The target is a putative Se/S carrier protein-like domain-containing protein from Oscillospiraceae, possibly one domain of a longer chain. The binder is a 118-residue nanobody.

Target sequence: MGKSYLIIAKNTGQMMLVDKIMRDNGIKTEIVPAPPRPGMACTKAVKISDSGLSLGKQLLSEKKVEVNSIVADEALVLGAFINSKLN

Starting nanobody: QVQLQESGGGLVQAGGSLRLSCAASAALSSFAVMGWYRQAPGKERAAAAAATSGGLIYAADSVKGRFTISRDNAKNTVYLQMNSLKPEDTAVYYCAAVTRTNLSEMYWGQGTQVTVSS

Folding the sequences together gives this model.
């Protein structure tokens, strides 16, 4: 069972740009609900597998796309659990 | 609906150990995260320890090295092994979980009292 990563964009427009960049470069994506978090401006995240993470980060850096965060799927849910934001 | 049932709380002297159990009404594989919250007298409820189904672990700084979370999938039960207990660990301990299918809803047990005497 491989890990997945969530790319948390600053807003919906950036989320769609990230999705397009990944897909245009052969990285399979899935648009999934983002877990609740403080200051949440986009309710969706771009999910990629760990096999696409290194290339994905490189592409975002090359295109100067600065997202809020890239986190392991489990880590984001664990963080929300710890903070009681899932009531 | 998921039900969580804690057991194993009680009175123990400082330096002692307790093991808390949390029996779930569903297979443990159905949860994304399970863990333990505690609420000490006069304090806010706070996470003490938690684990994801993939093995990512959290422990609060105040309990690291002393508390260990584990599971028995055959019994649908999550454990909290509490060693080297201190009076500061006195609290009501709550089992809590999030299902994989509804990440916005947290299920809670009823709580079990742990009292550590000096």
């Amino acid at each position: 069972m491989g890990k997945s990563y969530l790319i948390i964009a600053k807003n919906t427009g950036q989320m769609m740009l990230v999705d397009k960049i990944m897909r245009d470069n052969g990285i399979k994506t899935e648009i999934v609900p983002a877990p609740p978090r403080p200051g949440m401006a986009c309710t969706k995240a771009v999910k990629i597998s760990d096999s696409g993470l290194s290339l994905g980060k490189q592409l975002l850096s090359e295109k100067k796309v600065e997202v809020n965060s890239i986190v392991a799927d489990e880590a984001l849910v664990l963080g929300a659990f710890i903070n009681s934001k899932l009531n | 609906q998921v039900q969580l049932q804690e057991s194993g709380g009680g009175l123990v002297q400082a330096g002692g150990s307790l093991r808390l159990s949390c029996a779930a009404s569903a297979a443990l594989s159905s949860f994304a995260v399970m863990g333990w919250y505690r609420q000490a007298p006069g304090k806010e409820r706070a996470a003490a320890a938690a684990a994801t189904s993939g093995g990512l672990i959290y422990a609060a700084d105040s309990v690291k090295g002393r508390f260990t979370i584990s599971r028995d999938n055959a019994k649908n039960t999550v454990y909290l092994q509490m060693n080297s207990l201190k009076p500061e660990d006195t609290a009501v301990y709550y089992c809590a979980a999030v299902t994989r299918t509804n990440l916005s809803e947290m299920y809670w047990g009823q709580g079990t009292q742990v009292t550590v005497s000096s």

The site spans the target's helical stretch from D73 to N83, its tail ending at N87, a proline-rich segment from V32 to P36, and nearby M1, L6 and K47. Numbering is sequential along each chain, with no antibody scheme. Every structure and binding effect here is computed rather than measured. Mutations are always in the binder, and the contacts named for them are target residues. The starting nanobody, which has no reliably modelled pose, is the first running best.

## Candidate 1: V33D, Y58L

V33 in CDR1 and Y58 in CDR2 have no assignable contacts. If V33D and Y58L are introduced, the predicted verdict for binding is impairment. The pose stays uncertain, so contacts cannot explain the decline.

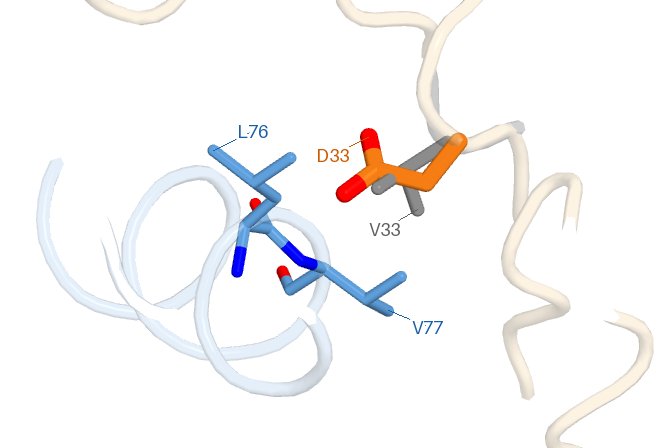
V33D near target L76 and V77, with the old binder laid onto the new pose, the old side chain gray, the new one orange and target residues blue. Dashes in these pictures mark polar contacts in a single prediction; the discussion ignores those that don't recur across predictions.

## Candidate 2: G54S, N102D

G54 in CDR2 and N102 in CDR3 also lack known partners. The G54S/N102D variant, set against the running best, is predicted to be a roughly equivalent binder. It still has no dependable pose, and the starting sequence stays.

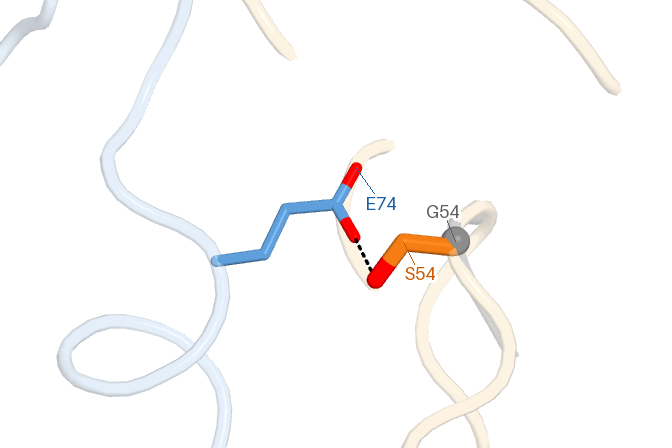
G54S near target E74, with the old binder laid onto the new pose.

## Candidate 3: A32L, L103Y

A32L enlarges a CDR1 side chain and L103Y puts an aromatic ring in CDR3, where neither old residue has defined contacts. The result is a tighter predicted binder than the running best, and both mutations are carried forward.

A pose now emerges. L32 rests against D73, E74 and V77, while Y103 lies against L6, V32, P35 and V77 and hydrogen-bonds to D73. Tyrosine plausibly suits this spot by offering a ring to nonpolar side chains and a hydroxyl to an acid, though the credit belongs to the pair.

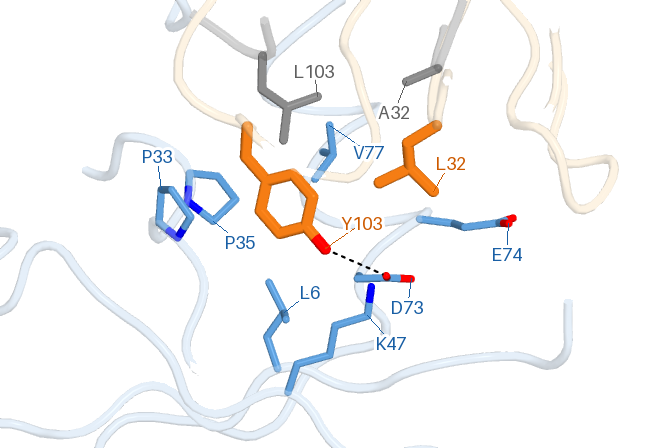
L103Y and A32L with target L6, P33, P35, K47, D73, E74 and V77.

## Candidate 4: G54L, R100G

The binder's G54 makes a backbone hydrogen bond to E74, and R100 in CDR3 grazes K47 and E74. With G54L and R100G, the computed verdict is impaired binding. The pose becomes unreliable. Leucine may crowd the CDR2 turn, or glycine may loosen CDR3.

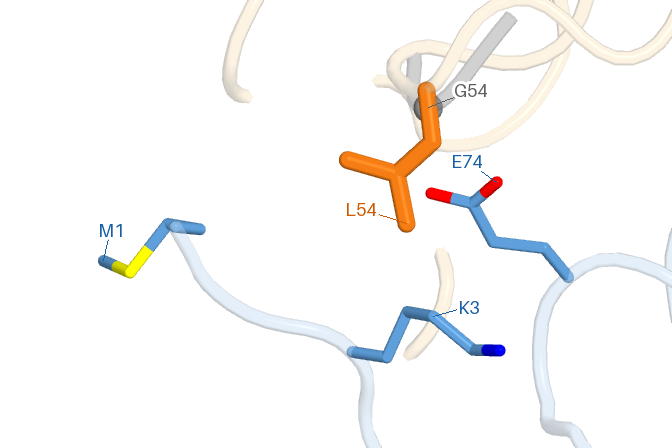
G54L near target M1, K3 and E74, with the variant laid onto the earlier pose.

## Candidate 5: S104G, M106L

In CDR3, S104 pairs backbone to backbone with N87, and M106 leans on F81 and L86. The S104G/M106L variant is expected to bind more weakly than the running best. No trustworthy pose remains. Added flexibility or a shorter, branched side chain could unsettle the pairing with the target's tail.

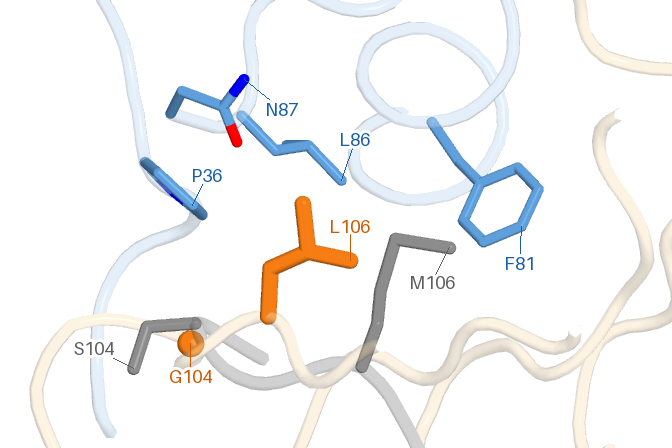
M106L and S104G with target P36, F81, L86 and N87.

## Candidate 6: I57T, Y58F

In CDR2, I57 has no consistent partner, while Y58 sits against L78 and I82. I57T and Y58F together give a far tighter predicted binder, which becomes the running best.

T57 only brushes L78, and F58 keeps the tyrosine's partners. In CDR3, R100 gains a backbone hydrogen bond to K47, N102 meets P33, and Y103 pairs with the P33 backbone, while V98 leaves L86. Removing a hydroxyl beside a greasy patch may let the whole binder seat better, but neither mutation is tested alone.

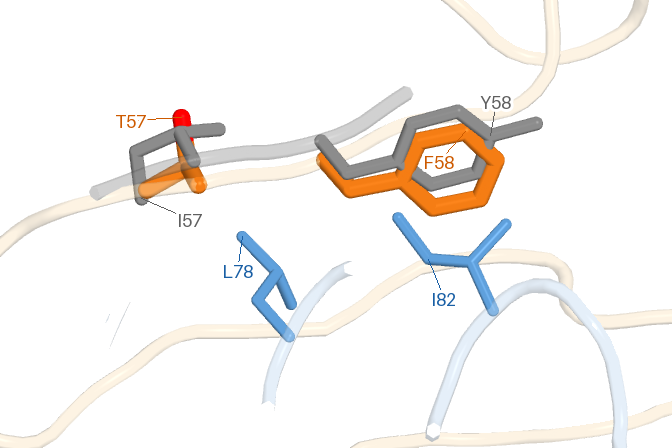
Y58F and I57T with target L78 and I82.

## Candidate 7: A96I, N102R

In CDR3, A96 contacts F81 and N102 contacts P33. If A96I and N102R are introduced, the prediction is a large impairment.

I96 still meets F81, but R102 only skims E30, I31 and P33. The binder's L32 loses D73 and E74, and its framework A47 trades I82 for F81. The extra bulk at one or both positions seems to shift the binder on the helix.

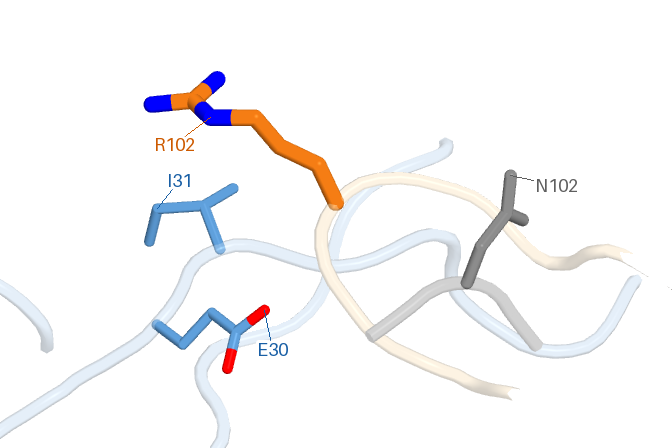
N102R near target E30 and I31, with the old binder laid onto the new pose.

## Candidate 8: L56A, F58L

L56 in CDR2 covers A75 and L78, and F58 covers L78 and I82. Set against the running best, the L56A/F58L variant is a much weaker binder in the model.

A56 hardly reaches L78, although L58 retains both partners. The binder's framework Y37 loses its hydrogen bonds to S84, while A47 picks up F81 and M106 picks up N87. The smaller side chains probably leave the helix's nonpolar face less well covered.

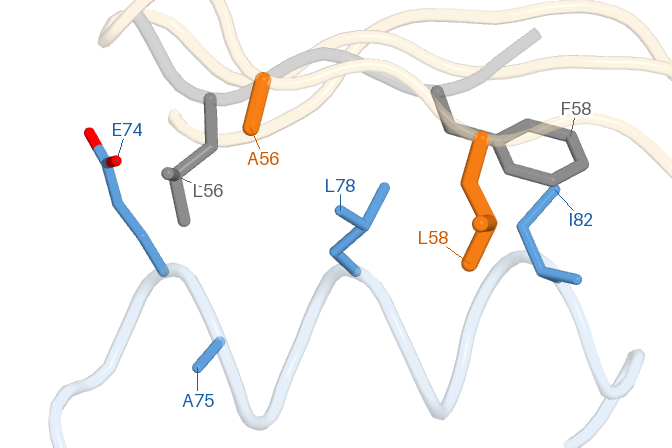
F58L and L56A with target E74, A75, L78 and I82.

## Candidate 9: R100W, M106V

R100 lies against M1 and bonds through backbone to K47, while M106 contacts F81 and L86 and pairs with the N87 backbone. The binder carrying R100W and M106V is predicted to be far looser than the running best. Its placement is uncertain. Valine may be too short to replace methionine, or tryptophan too bulky near K47.

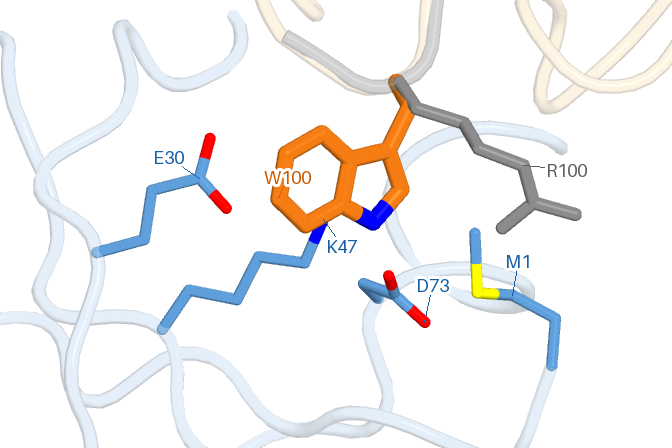
R100W near target M1, E30, K47 and D73, with the variant laid onto the earlier pose.

## Candidate 10: A97D, S104V

A97, at the base of CDR3, lightly touches F81, and S104 contacts P33 besides pairing with N87. With A97D and S104V, the computed verdict is severe impairment, and the pose cannot be trusted. A charge at the loop's base or a branched side chain beside the prolines might distort CDR3.

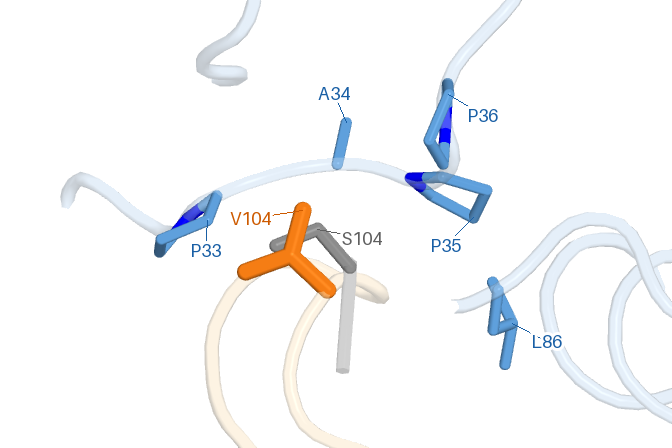
S104V near target P33 to P36 and L86, with the variant laid onto the earlier pose.

## Candidate 11: G54A, Y103F

G54 bonds to E74 through its backbone. Y103 nestles among L6, V32, A34, P35, D73 and V77, pairs with the P33 backbone, and hydrogen-bonds to K47 and D73. The G54A/Y103F variant is predicted to be a much weaker binder.

It has no settled pose. Phenylalanine lacks the hydroxyl for polar bonding, which is a likely cost, but alanine could also strain the CDR2 turn.

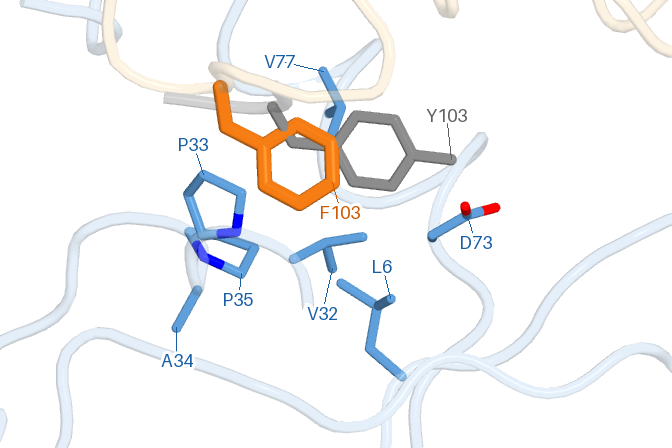
Y103F with target L6, V32 to P35, D73 and V77.

## Candidate 12: L32Q, Y103F

L32 rests on D73, E74 and V77, and Y103 fills its pocket while bonding to K47 and D73. L32Q with Y103F yields a far looser predicted binder, again without a reliable pose. A second decline with Y103F adds to the case for the hydroxyl, though polar glutamine may also suit V77 poorly.

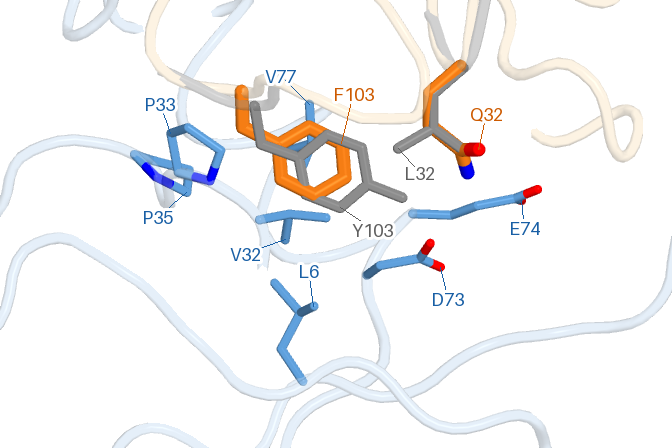
Y103F and L32Q near target L6, V32, P33, P35, D73, E74 and V77, with the variant laid onto the earlier pose.

## Candidate 13: T52V, L56F, R100K

T52 in CDR2 hydrogen-bonds to E74 and contacts E74 and L78. L56 covers A75 and L78, and R100 meets M1 and K47. If T52V, L56F and R100K are introduced, binding is predicted to suffer greatly.

The model cannot place this variant with confidence. Valine matches threonine's shape but has no hydroxyl for E74, one plausible cause among three simultaneous changes.

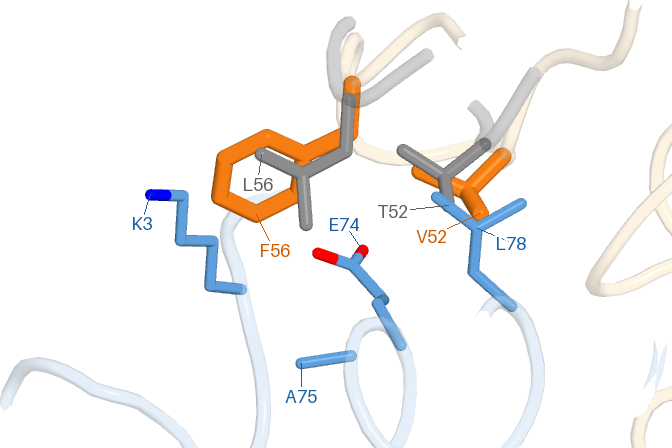
T52V and L56F with target K3, E74, A75 and L78.

## Candidate 14: L32A, Y103L

L32 and Y103 both contact D73 and V77, with the tyrosine also reaching the proline-rich segment. The L32A/Y103L variant, which restores the starting residues, is expected to bind far more weakly. The defined pose disappears, suggesting that T57 and F58 cannot hold the interface without this pair.

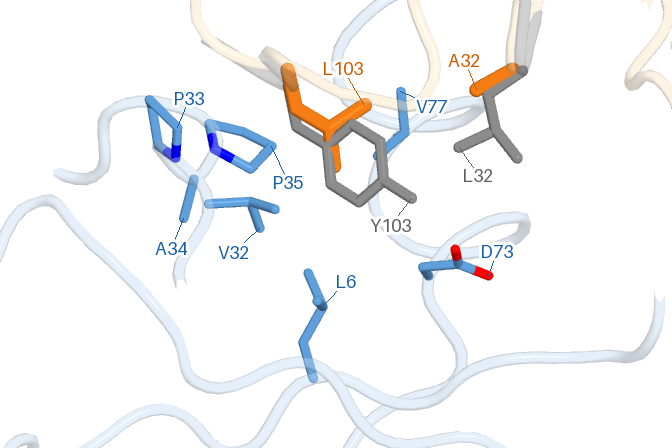
Y103L and L32A near target L6, V32 to P35, D73 and V77, with the variant laid onto the earlier pose.

## Candidate 15: L32H, R100W, N102M

L32 touches D73, E74 and V77, R100 meets M1 and K47, and N102 touches P33. Combining L32H, R100W and N102M gives a much looser binder in the prediction. No dependable contacts remain to explain it. Both R100W variants fare badly, but each carries other mutations.

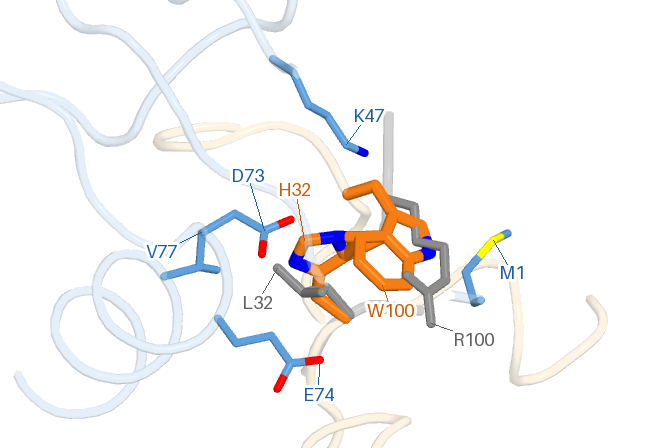
L32H and R100W near target M1, K47, D73, E74 and V77, with the variant laid onto the earlier pose.

## Candidate 16: L32R, V98Y

L32 lies beside acidic D73 and E74, and both it and V98 in CDR3 contact V77. With L32R and V98Y, the predicted verdict is a large impairment.

R32 forms a salt bridge with D73 and keeps V77, while Y98 reaches A80 and F81. However, the binder's Y37 loses a hydrogen bond to S84, R100 loses its bond to K47, and Y103 leaves L6. The larger residues appear to disturb more than the salt bridge repays.

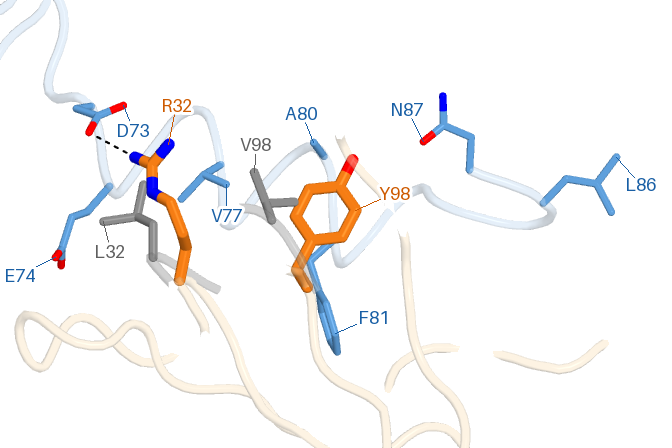
L32R and V98Y with target D73, E74, V77, A80, F81, L86 and N87.

## Candidate 17: L56N, R100Q, S104M

L56 covers A75 and L78, R100 meets M1 and K47, and S104 meets P33 and N87. The L56N/R100Q/S104M variant is computed to be a far weaker binder.

N56 merely grazes E74, and Q100 keeps the K47 bond but loses M1. M104 spreads across P33 to P36 and still pairs with N87, whereas M106 no longer does. The added proline contacts probably fail to offset the losses on the helix and tail.

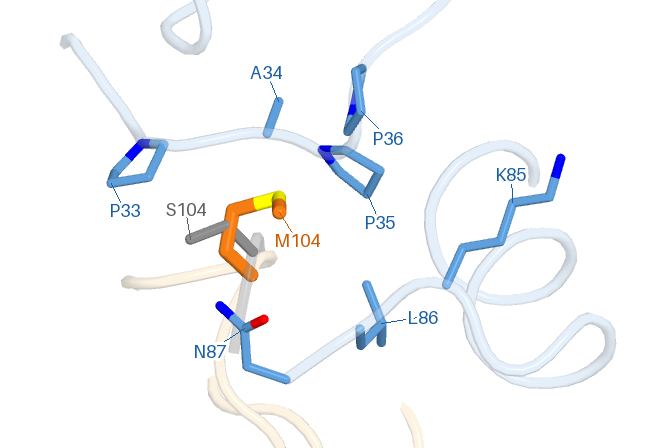
S104M with target P33 to P36 and K85 to N87.

## Candidate 18: T101S, N102D, E105R

In CDR3, T101 skims E30, V32 and P33, N102 rests on P33, and E105 brushes L86 and N87. T101S, N102D and E105R produce a tighter predicted binder, and all are carried forward.

S101 lightly touches V32 and P33, and D102 and R105 keep their predecessors' partners, so contacts do not explain the gain. Replacing an acid with arginine near the target's C-terminus might improve the electrostatics, but no salt bridge is seen.

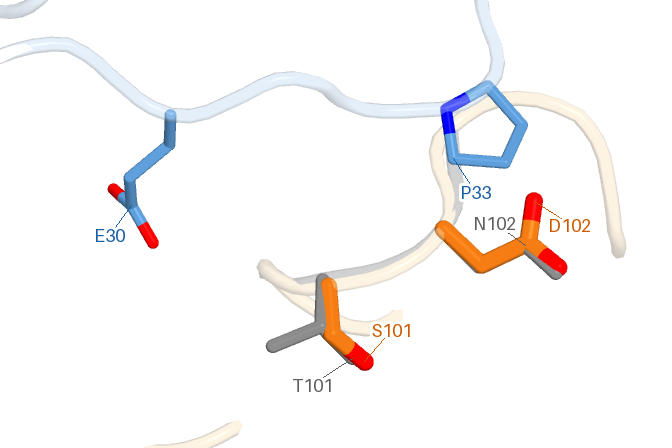
T101S and N102D with target E30 and P33.

## Candidate 19: L56M, A96D

In the running best, L56 contacts E74 and A75, and A96 contacts F81. If L56M and A96D are introduced, the predicted verdict is little change, so neither is kept.

M56 adds L78 and D96 still meets F81, while the binder's Y37 loses its hydrogen bond to the I82 backbone. Methionine seems a workable substitute for leucine. The contacts do not explain why aspartate is tolerated beside F81.

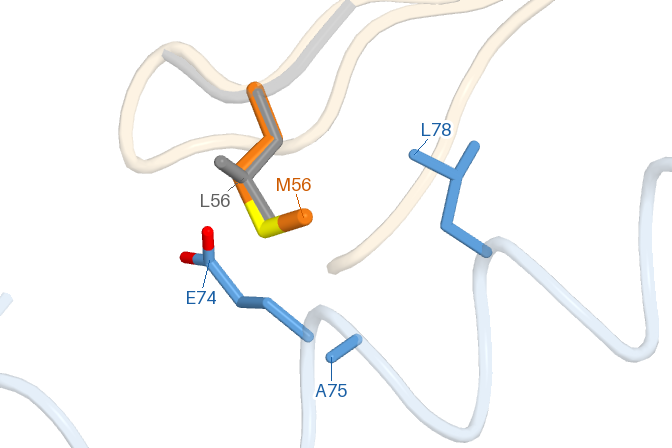
L56M with target E74, A75 and L78.

## What the target wants

The best design is candidate 18, carrying A32L, I57T, Y58F, T101S, N102D, L103Y and E105R. It has a confidently modelled interface and is predicted to bind far better than the start.

Final sequence: QVQLQESGGGLVQAGGSLRLSCAASAALSSFLVMGWYRQAPGKERAAAAAATSGGLTFAADSVKGRFTISRDNAKNTVYLQMNSLKPEDTAVYYCAAVTRSDYSRMYWGQGTQVTVSS

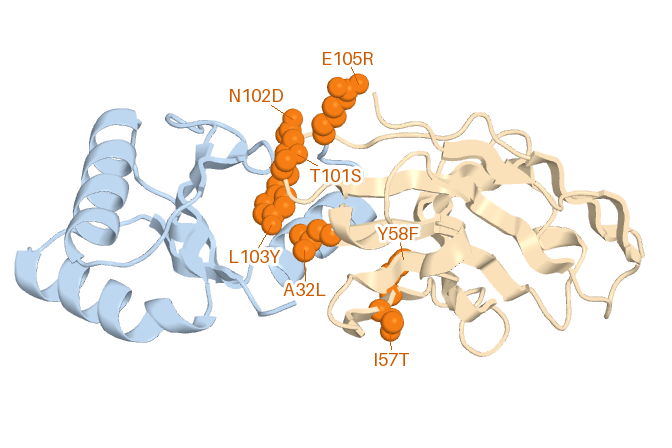
The final complex, with the target pale blue, the binder pale orange and side chains that differ from the start as orange spheres.

The predictions favor nonpolar cover for the target's V77, L78, F81 and I82, supplied by the binder's L32, V33, A47, A50, F58, A96, V98 and M106. Position 56 appears to need a medium-sized nonpolar residue, leucine or methionine. Polar groups complete the hold on the helix: the binder's T52, S53 and G54 backbone bond to E74, and framework Y37 bonds to S84 and the backbone of F81 and I82.

In CDR3, the predictions favor tyrosine at 103, with its ring among the target's L6, V32, P35 and V77 and hydrogen bonds to K47 and D73. Around it, R100 meets M1 and K47, D102 rests on P33, and S104 and M106 pair with the N87 backbone.

Since mutations always come in groups, the cautions are inferences. The predictions argue against removing the hydroxyl at binder position 52 or 103, replacing L32 with a small or polar residue, shrinking the side chains at 56 and 58, and replacing R100, S104 or M106. A new salt bridge or a broader contact is not enough when the surrounding hydrogen bonds and packing give way.